# A nanobody against an excisionase DNA-binding domain, residue by residue

A histidine sits on a strand of this target, offering a binder both a flat ring to lean on and nitrogens for hydrogen bonding. The target is a DNA-binding domain of the excisionase family from Enterobacterales, and the binder is a nanobody. All structures and binding changes described here were computed, not measured in the lab.

Target sequence: MIETKERDDDLLTMKEVEKLVTLKKSTIYEMIKRKEFPSQHKIGVRAARWLRREINEWKQQRTAS

Starting nanobody: QWQLVESGGGLVQAGGSLRLSCTASGFTVSTVNMGWYRQTAGNEREWVAFITSSGYPVYADSVKGRFTISRDNAKNTVYLQMNSLKPEDTAVYYCAAEDAFGYYELHWGQGTPVTVSS

In silico complex, binder last:
Amino acid sequence: MIETKERDDDLLTMKEVEKLVTLKKSTIYEMIKRKEFPSQHKIGVRAARWLRREINEWKQQRTAS
Amino acid sequence: QWQLVESGGGLVQAGGSLRLSCTASGFTVSTVNMGWYRQTAGNEREWVAFITSSGYPVYADSVKGRFTISRDNAKNTVYLQMNSLKPEDTAVYYCAAEDAFGYYELHWGQGTPVTVSS
């Protein structure tokens, strides 16, 4: 498994998150409002990203329930 | 009623160190994501580091290995320890808190100037 060097501190775009969780942008934002999905981190004027660590934790919690 | 007050800025020689503090009122720092940004005249604010509500630090490449963000929940304060400072680090440093509801707005402090002389 050497395809990717996925790091917990990687900052992911919306497109990367959509593919990782197989959800549409609008669904992700609705879930954020309900506190059911990790929030974004602001890293620039119009640049917001997700922390891979938090996406991975979210995915694991769903498989544990 | 969210307020952020930065302190600890000043003049330091290259290679020196400073610790910036950001004390919050109106909210608890451990319930939101907190960050440090910096700005030079004529430029947009540049992200430096953030610490997640769970306490996980993340850094911009330009400061990795030199800066450390940390949090003291008892004092409701976030710190930026800046080591090995360079003249390029000269800027006004801002503390920011991200709204807990995931809006794209940051809540800013007033800023604390840092000047690194060669």

Numbering runs sequentially along each chain, without an antibody scheme, which makes that histidine the target's H41. In the starting model, the nanobody's N33, F50 and T52 gathered around it, while the framework residue W47 covered target L11 and I43. Each variant below added a mutation to the running best, which at first was the starting design.

## The CDR2 edge

Y56T put a small threonine in place of a CDR2 tyrosine that lay against target D9, L51 and R53. Its predicted effect on affinity was severely detrimental. The variant could not be placed on the target with confidence, so there were no new contacts to read. Threonine was probably too short to span the surface that the ring had covered.

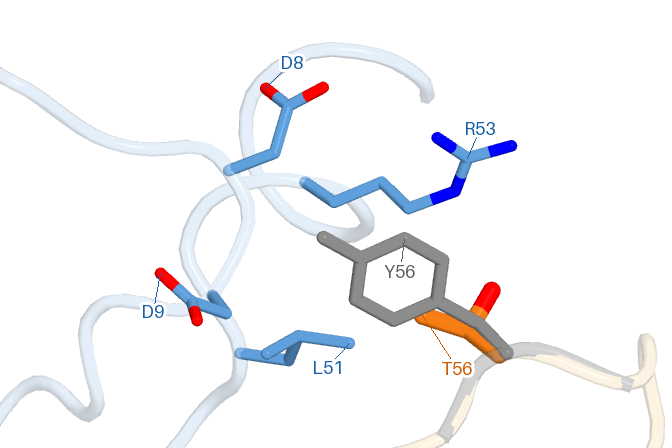
Y56T laid onto the earlier pose beside target D8, D9, L51 and R53, with the old side chain in gray, the new one in orange and target residues in blue. These views use one predicted model apiece and draw its polar contacts as dashes; the description keeps to bonds found in a majority of the models.

Y56D exchanged the same tyrosine for an acidic aspartate. The computed effect on binding was unfavorable, though less so than with threonine. Again no reliable pose emerged. Aspartate might pair with target R53, but it would also face the like charge of target D9, and it has no ring to cover target L51. The tyrosine stayed.

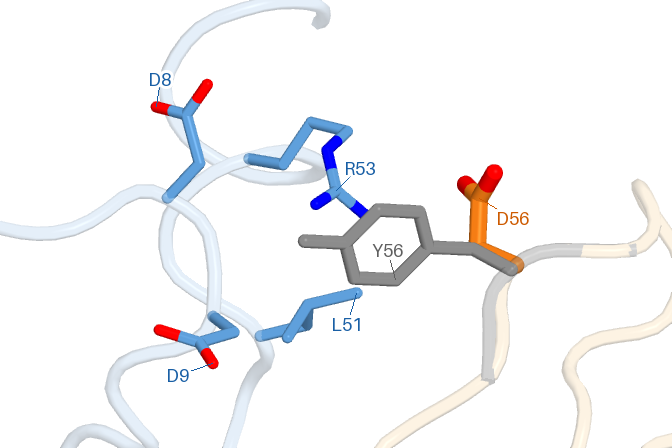
Y56D with target D8, D9, L51 and R53.

## CDR3 and the target loop

D99S replaced a CDR3 aspartate that had no consistent contact with the target. The prediction called for much stronger binding, and this variant became the running best. S99 hydrogen-bonded to target S39 through both its backbone and its side chain. Elsewhere on the nanobody, F50 reached target L51, T52 met target E54, and E98 formed a hydrogen bond to target H41. A small, neutral residue is easier to bury than a charged one, which may have let CDR3 settle closer.

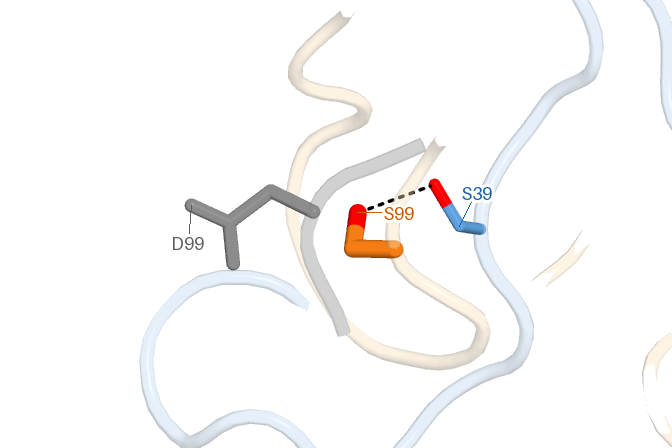
D99S beside target S39, with the old binder laid onto the new pose.

F101G removed a CDR3 phenyl ring that rested on target F37 and P38. The modelled grip on the target loosened. Glycine only grazed target K35 and S39, and the nanobody lost the T52 contact, the E98 hydrogen bond and the S99 backbone bond. Aromatic rings pack well against both proline and phenylalanine, so this one probably helped anchor the loop.

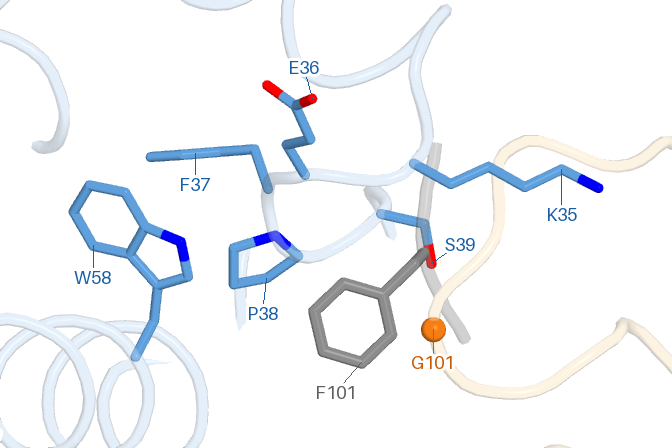
F101G with target K35, E36, F37, P38, S39 and W58.

G102W put tryptophan at the neighboring glycine, whose backbone hydrogen-bonded to the backbone of target F37 and to target S39. Were it adopted, the target would be expected to be held far more weakly. W102 found no lasting contact. Although F101 now touched target K35, the S99 backbone bond disappeared, as did the contacts of F50 with target L51 and T52 with target E54. Such a close approach between backbones likely left no room for a bulky side chain.

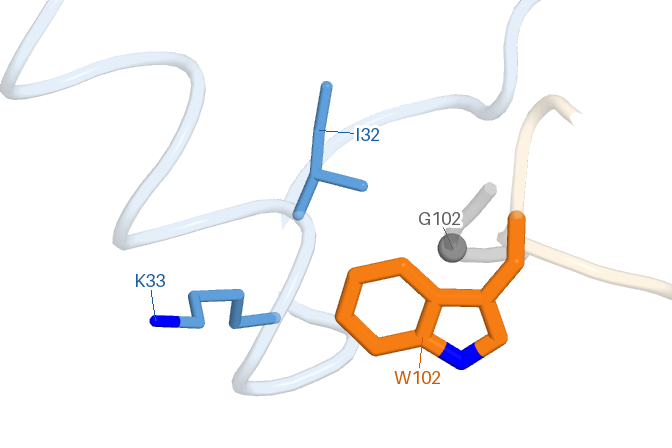
G102W near target I32 and K33, with the old binder laid onto the new pose.

F101T swapped the ring lying on target F37 and P38 for a short, polar threonine. The expected effect on affinity was detrimental. T101 did not engage the target consistently. The nanobody gained a salt bridge from K64 to target D9 and a bond from the Y104 backbone to target K42, but F50, T52 and V58 lost their respective contacts with target L51, E54 and D9. The new polar links apparently could not make up for the missing packing.

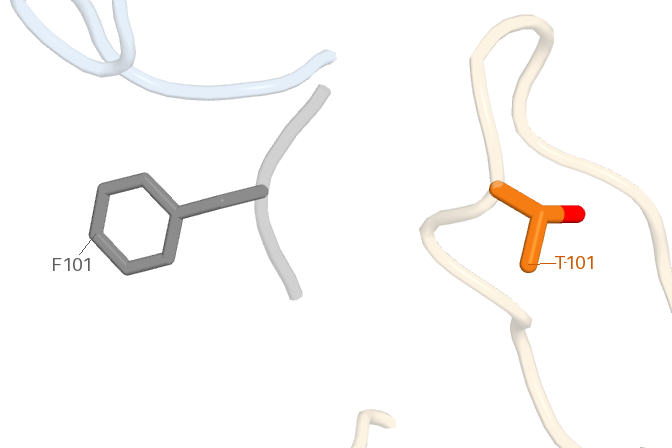
F101T, with the old binder laid onto the new pose.

## CDR2 beside the target's L51

V58F enlarged a CDR2 valine that sat against target D9 and L51. Its effect on binding was predicted to be strongly unfavorable. The complex had no dependable arrangement, so contacts cannot explain the result. One possibility is that a phenyl ring crowded a patch already shared with the nanobody's F50 and Y56.

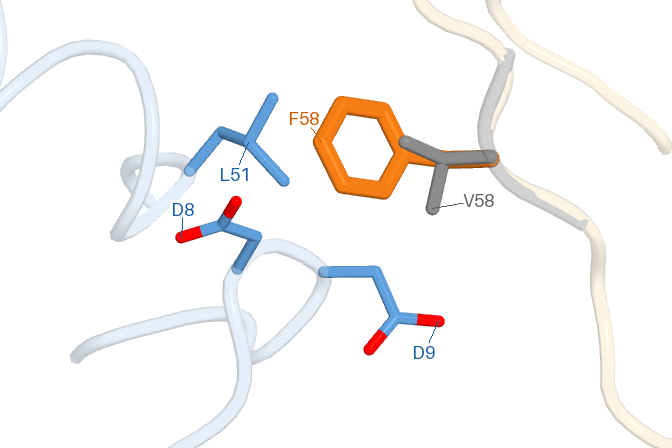
V58F laid onto the earlier pose, with target D8, D9 and L51.

## Along the length of CDR3

Y104P introduced proline at a CDR3 tyrosine that touched target Q40, K42 and A48 and made a backbone hydrogen bond to target S39. The predicted call was enhanced binding, and Y104P joined D99S in the running best. Of those contacts, P104 kept only target K42, and E98 lost its bond to target H41, so the contacts alone do not explain the gain. Proline restricts the backbone and may have held the loop in a shape suited to binding.

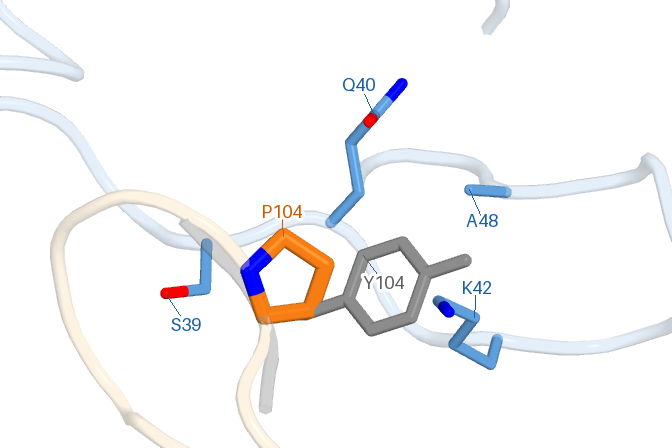
Y104P with target S39, Q40, K42 and A48.

S99L placed a larger, hydrophobic leucine at the serine whose backbone bonded to target S39. The variant's computed grip slackened sharply. L99 had no stable partner, A100 lost its backbone pairing with target S39, and F50 and T52 left target L51 and E54. New contacts formed between E98 and target H41 and between the backbones of G102 and target Q40. With both aspartate and leucine ranking well below serine, this position seemed to need a small residue.

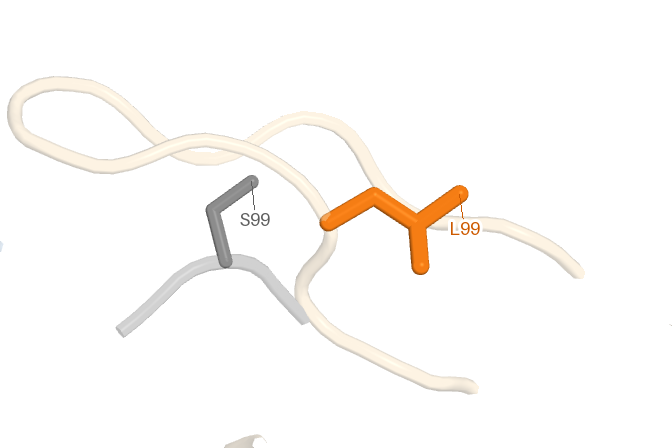
S99L, with the old binder laid onto the new pose.

F101T was then tried with P104 in place, where F101 lay on target F37 and P38 and bonded through its backbone to target S39. With this mutation, the target was predicted to be held much more weakly. T101 preserved the backbone bond but none of the ring's packing, and F50 lost touch with target L51. The backbone bond by itself appeared insufficient.

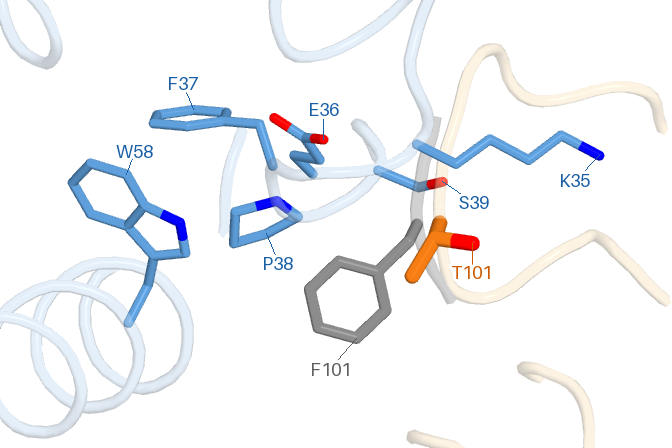
F101T with target K35, E36, F37, P38, S39 and W58.

L106Q substituted a polar glutamine for the CDR3 leucine that leaned on target K42. The modelled effect on affinity was heavily detrimental. Q106 held no regular contact and the whole pose moved. V58 reached target L11 and E98 bonded to target H41, while N33, F50 and T52 lost packing on target H41, L51 and E54, respectively. Lysine has a long hydrocarbon stem below its charged tip, and leucine probably suited that stem better than an amide did.

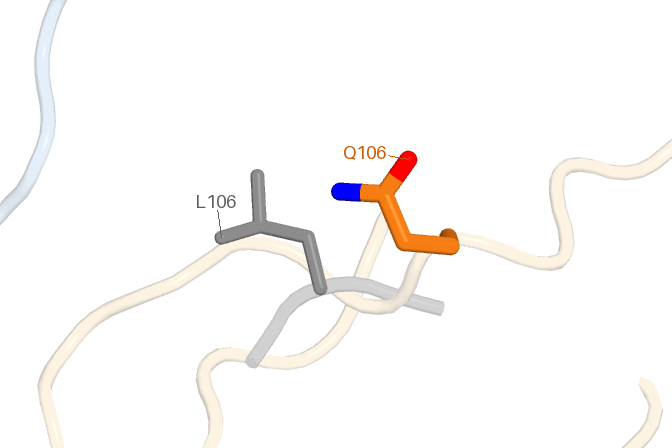
L106Q, with the old binder laid onto the new pose.

P104G changed the proline touching target K42 to glycine. The expected effect on binding was very unfavorable. G104 made a backbone hydrogen bond to target K42, but S99 lost its bond to target S39, F101 came off target F37, and F50 came off target L51. Proline thus ranked above both tyrosine and flexible glycine, consistent with a loop that benefits from stiffness here.

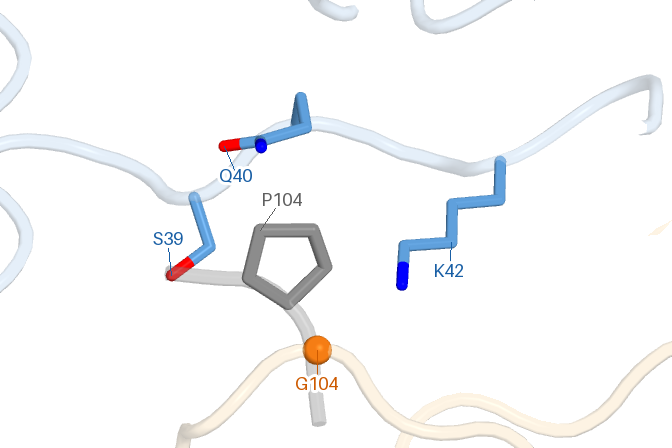
P104G with target S39, Q40 and K42.

## Around the target's H41 and the loop before it

F50Y added a hydroxyl to the CDR2 phenylalanine nestled among target L11, H41 and L51. The prediction was for greatly reduced binding. No trustworthy pose was available to show why. A hydroxyl in this largely nonpolar spot might have clashed, or been buried without a hydrogen-bonding partner.

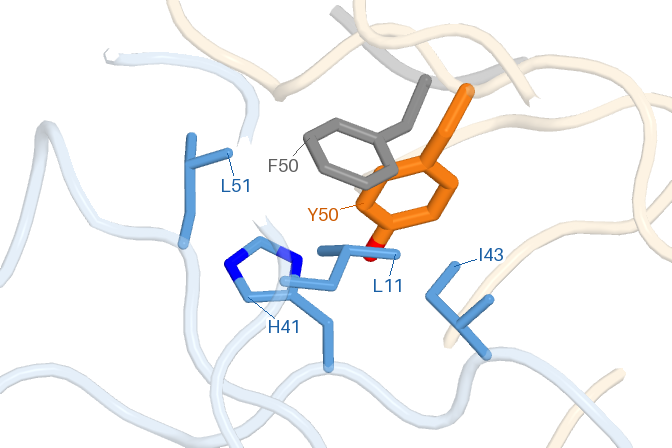
F50Y with target L11, H41, I43 and L51.

G102P put proline at the CDR3 glycine whose backbone bonded to target F37 and S39. The predicted grip became far looser. P102 kept neither bond, and F50, T52 and V58 parted from target L51, E54 and D9, respectively, although E98 gained a bond to the backbone of target K42. Proline lacks a backbone NH to donate. Since tryptophan also fared badly, the broader need was probably glycine's small size and freedom to bend.

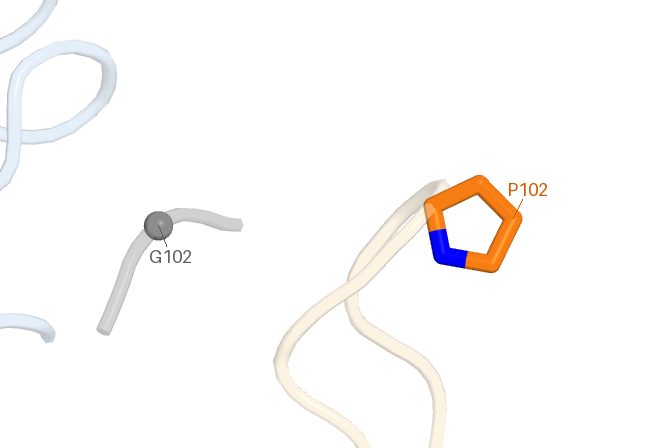
G102P, with the old binder laid onto the new pose.

F101I offered a branched, hydrophobic isoleucine in place of the phenylalanine that covered target F37 and P38 and bonded to target S39. Had it been adopted, the expected hold on the target would have been far weaker. I101 touched only target K35. Taken with glycine and threonine, this suggested that the site favored a broad aromatic ring and that hydrophobicity alone was not enough.

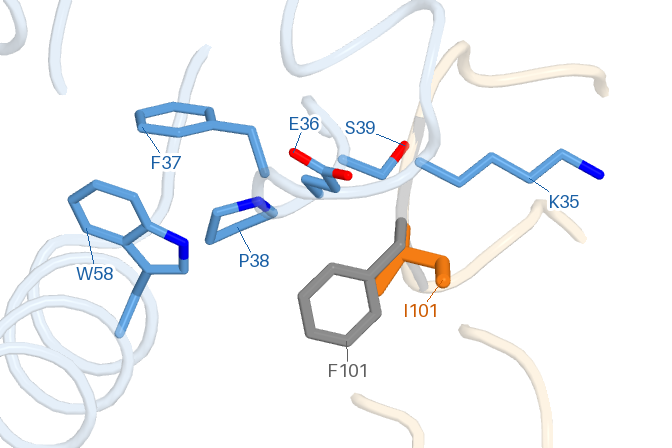
F101I with target K35, E36, F37, P38, S39 and W58.

T52D gave a negative charge to the CDR2 position where threonine rested against target E54. Its computed effect on affinity was severely detrimental. The variant's placement was too uncertain for contacts to be assigned, but repulsion between the aspartate and that glutamate is a plausible cause.

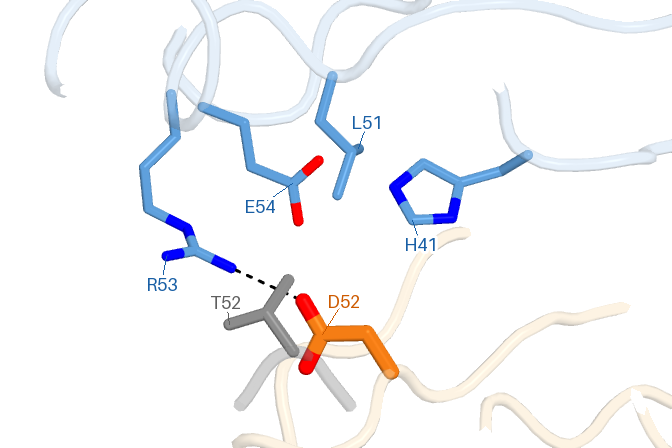
T52D with target H41, L51, R53 and E54.

E98W brought tryptophan to a CDR3 position where glutamate only brushed target H41 and K42. The predicted effect on binding was favorable, and the variant became the running best. W98 lay against target H41 and hydrogen-bonded to it and to the backbone of target Q40, while the A100 backbone gained a further bond to target S39. An indole combines a flat face with a hydrogen-bond donor, which likely suited the histidine and its surroundings.

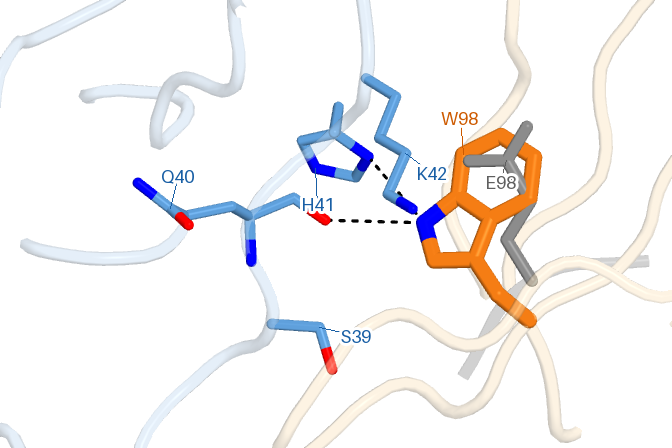
E98W with target S39, Q40, H41 and K42.

## The interface as a whole

The overall best design was D99S/Y104P/E98W. It was predicted to bind far better than the starting nanobody, and its interface was modelled with confidence.

Final nanobody: QWQLVESGGGLVQAGGSLRLSCTASGFTVSTVNMGWYRQTAGNEREWVAFITSSGYPVYADSVKGRFTISRDNAKNTVYLQMNSLKPEDTAVYYCAAWSAFGYPELHWGQGTPVTVSS

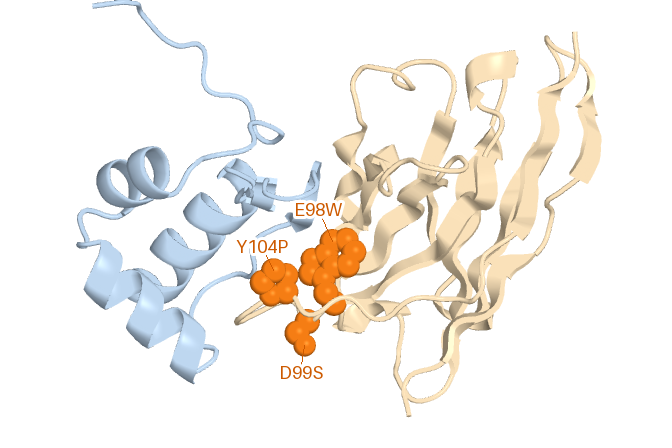
The whole final complex, with the target in pale blue, the binder in pale orange and the side chains of D99S/Y104P/E98W as orange spheres.

Against this target, the predictions favored a CDR3 that lay close along target residues F37 to K42, with the binder's backbone from S99 to G102 bonding to target S39. That arrangement did best with a small serine at 99, glycine at 102 and a rigid proline at 104. Larger side chains supplied the packing: tryptophan at 98 for target H41, phenylalanine at 101 for target K35, F37 and P38, and leucine at 106 for target K42.

In CDR2, the predictions favored phenylalanine at 50, a neutral threonine at 52, a broad tyrosine at 56 and a compact valine at 58. The nanobody's N33, Y37, E44, W47 and Y103 also touched the target but were never varied. The changes to avoid were extra bulk at 58, 99 or 102, added polarity at 50 or 106, an acid at 52 or 99, glycine at 104, proline at 102, and loss of the aromatic ring at 56 or 101.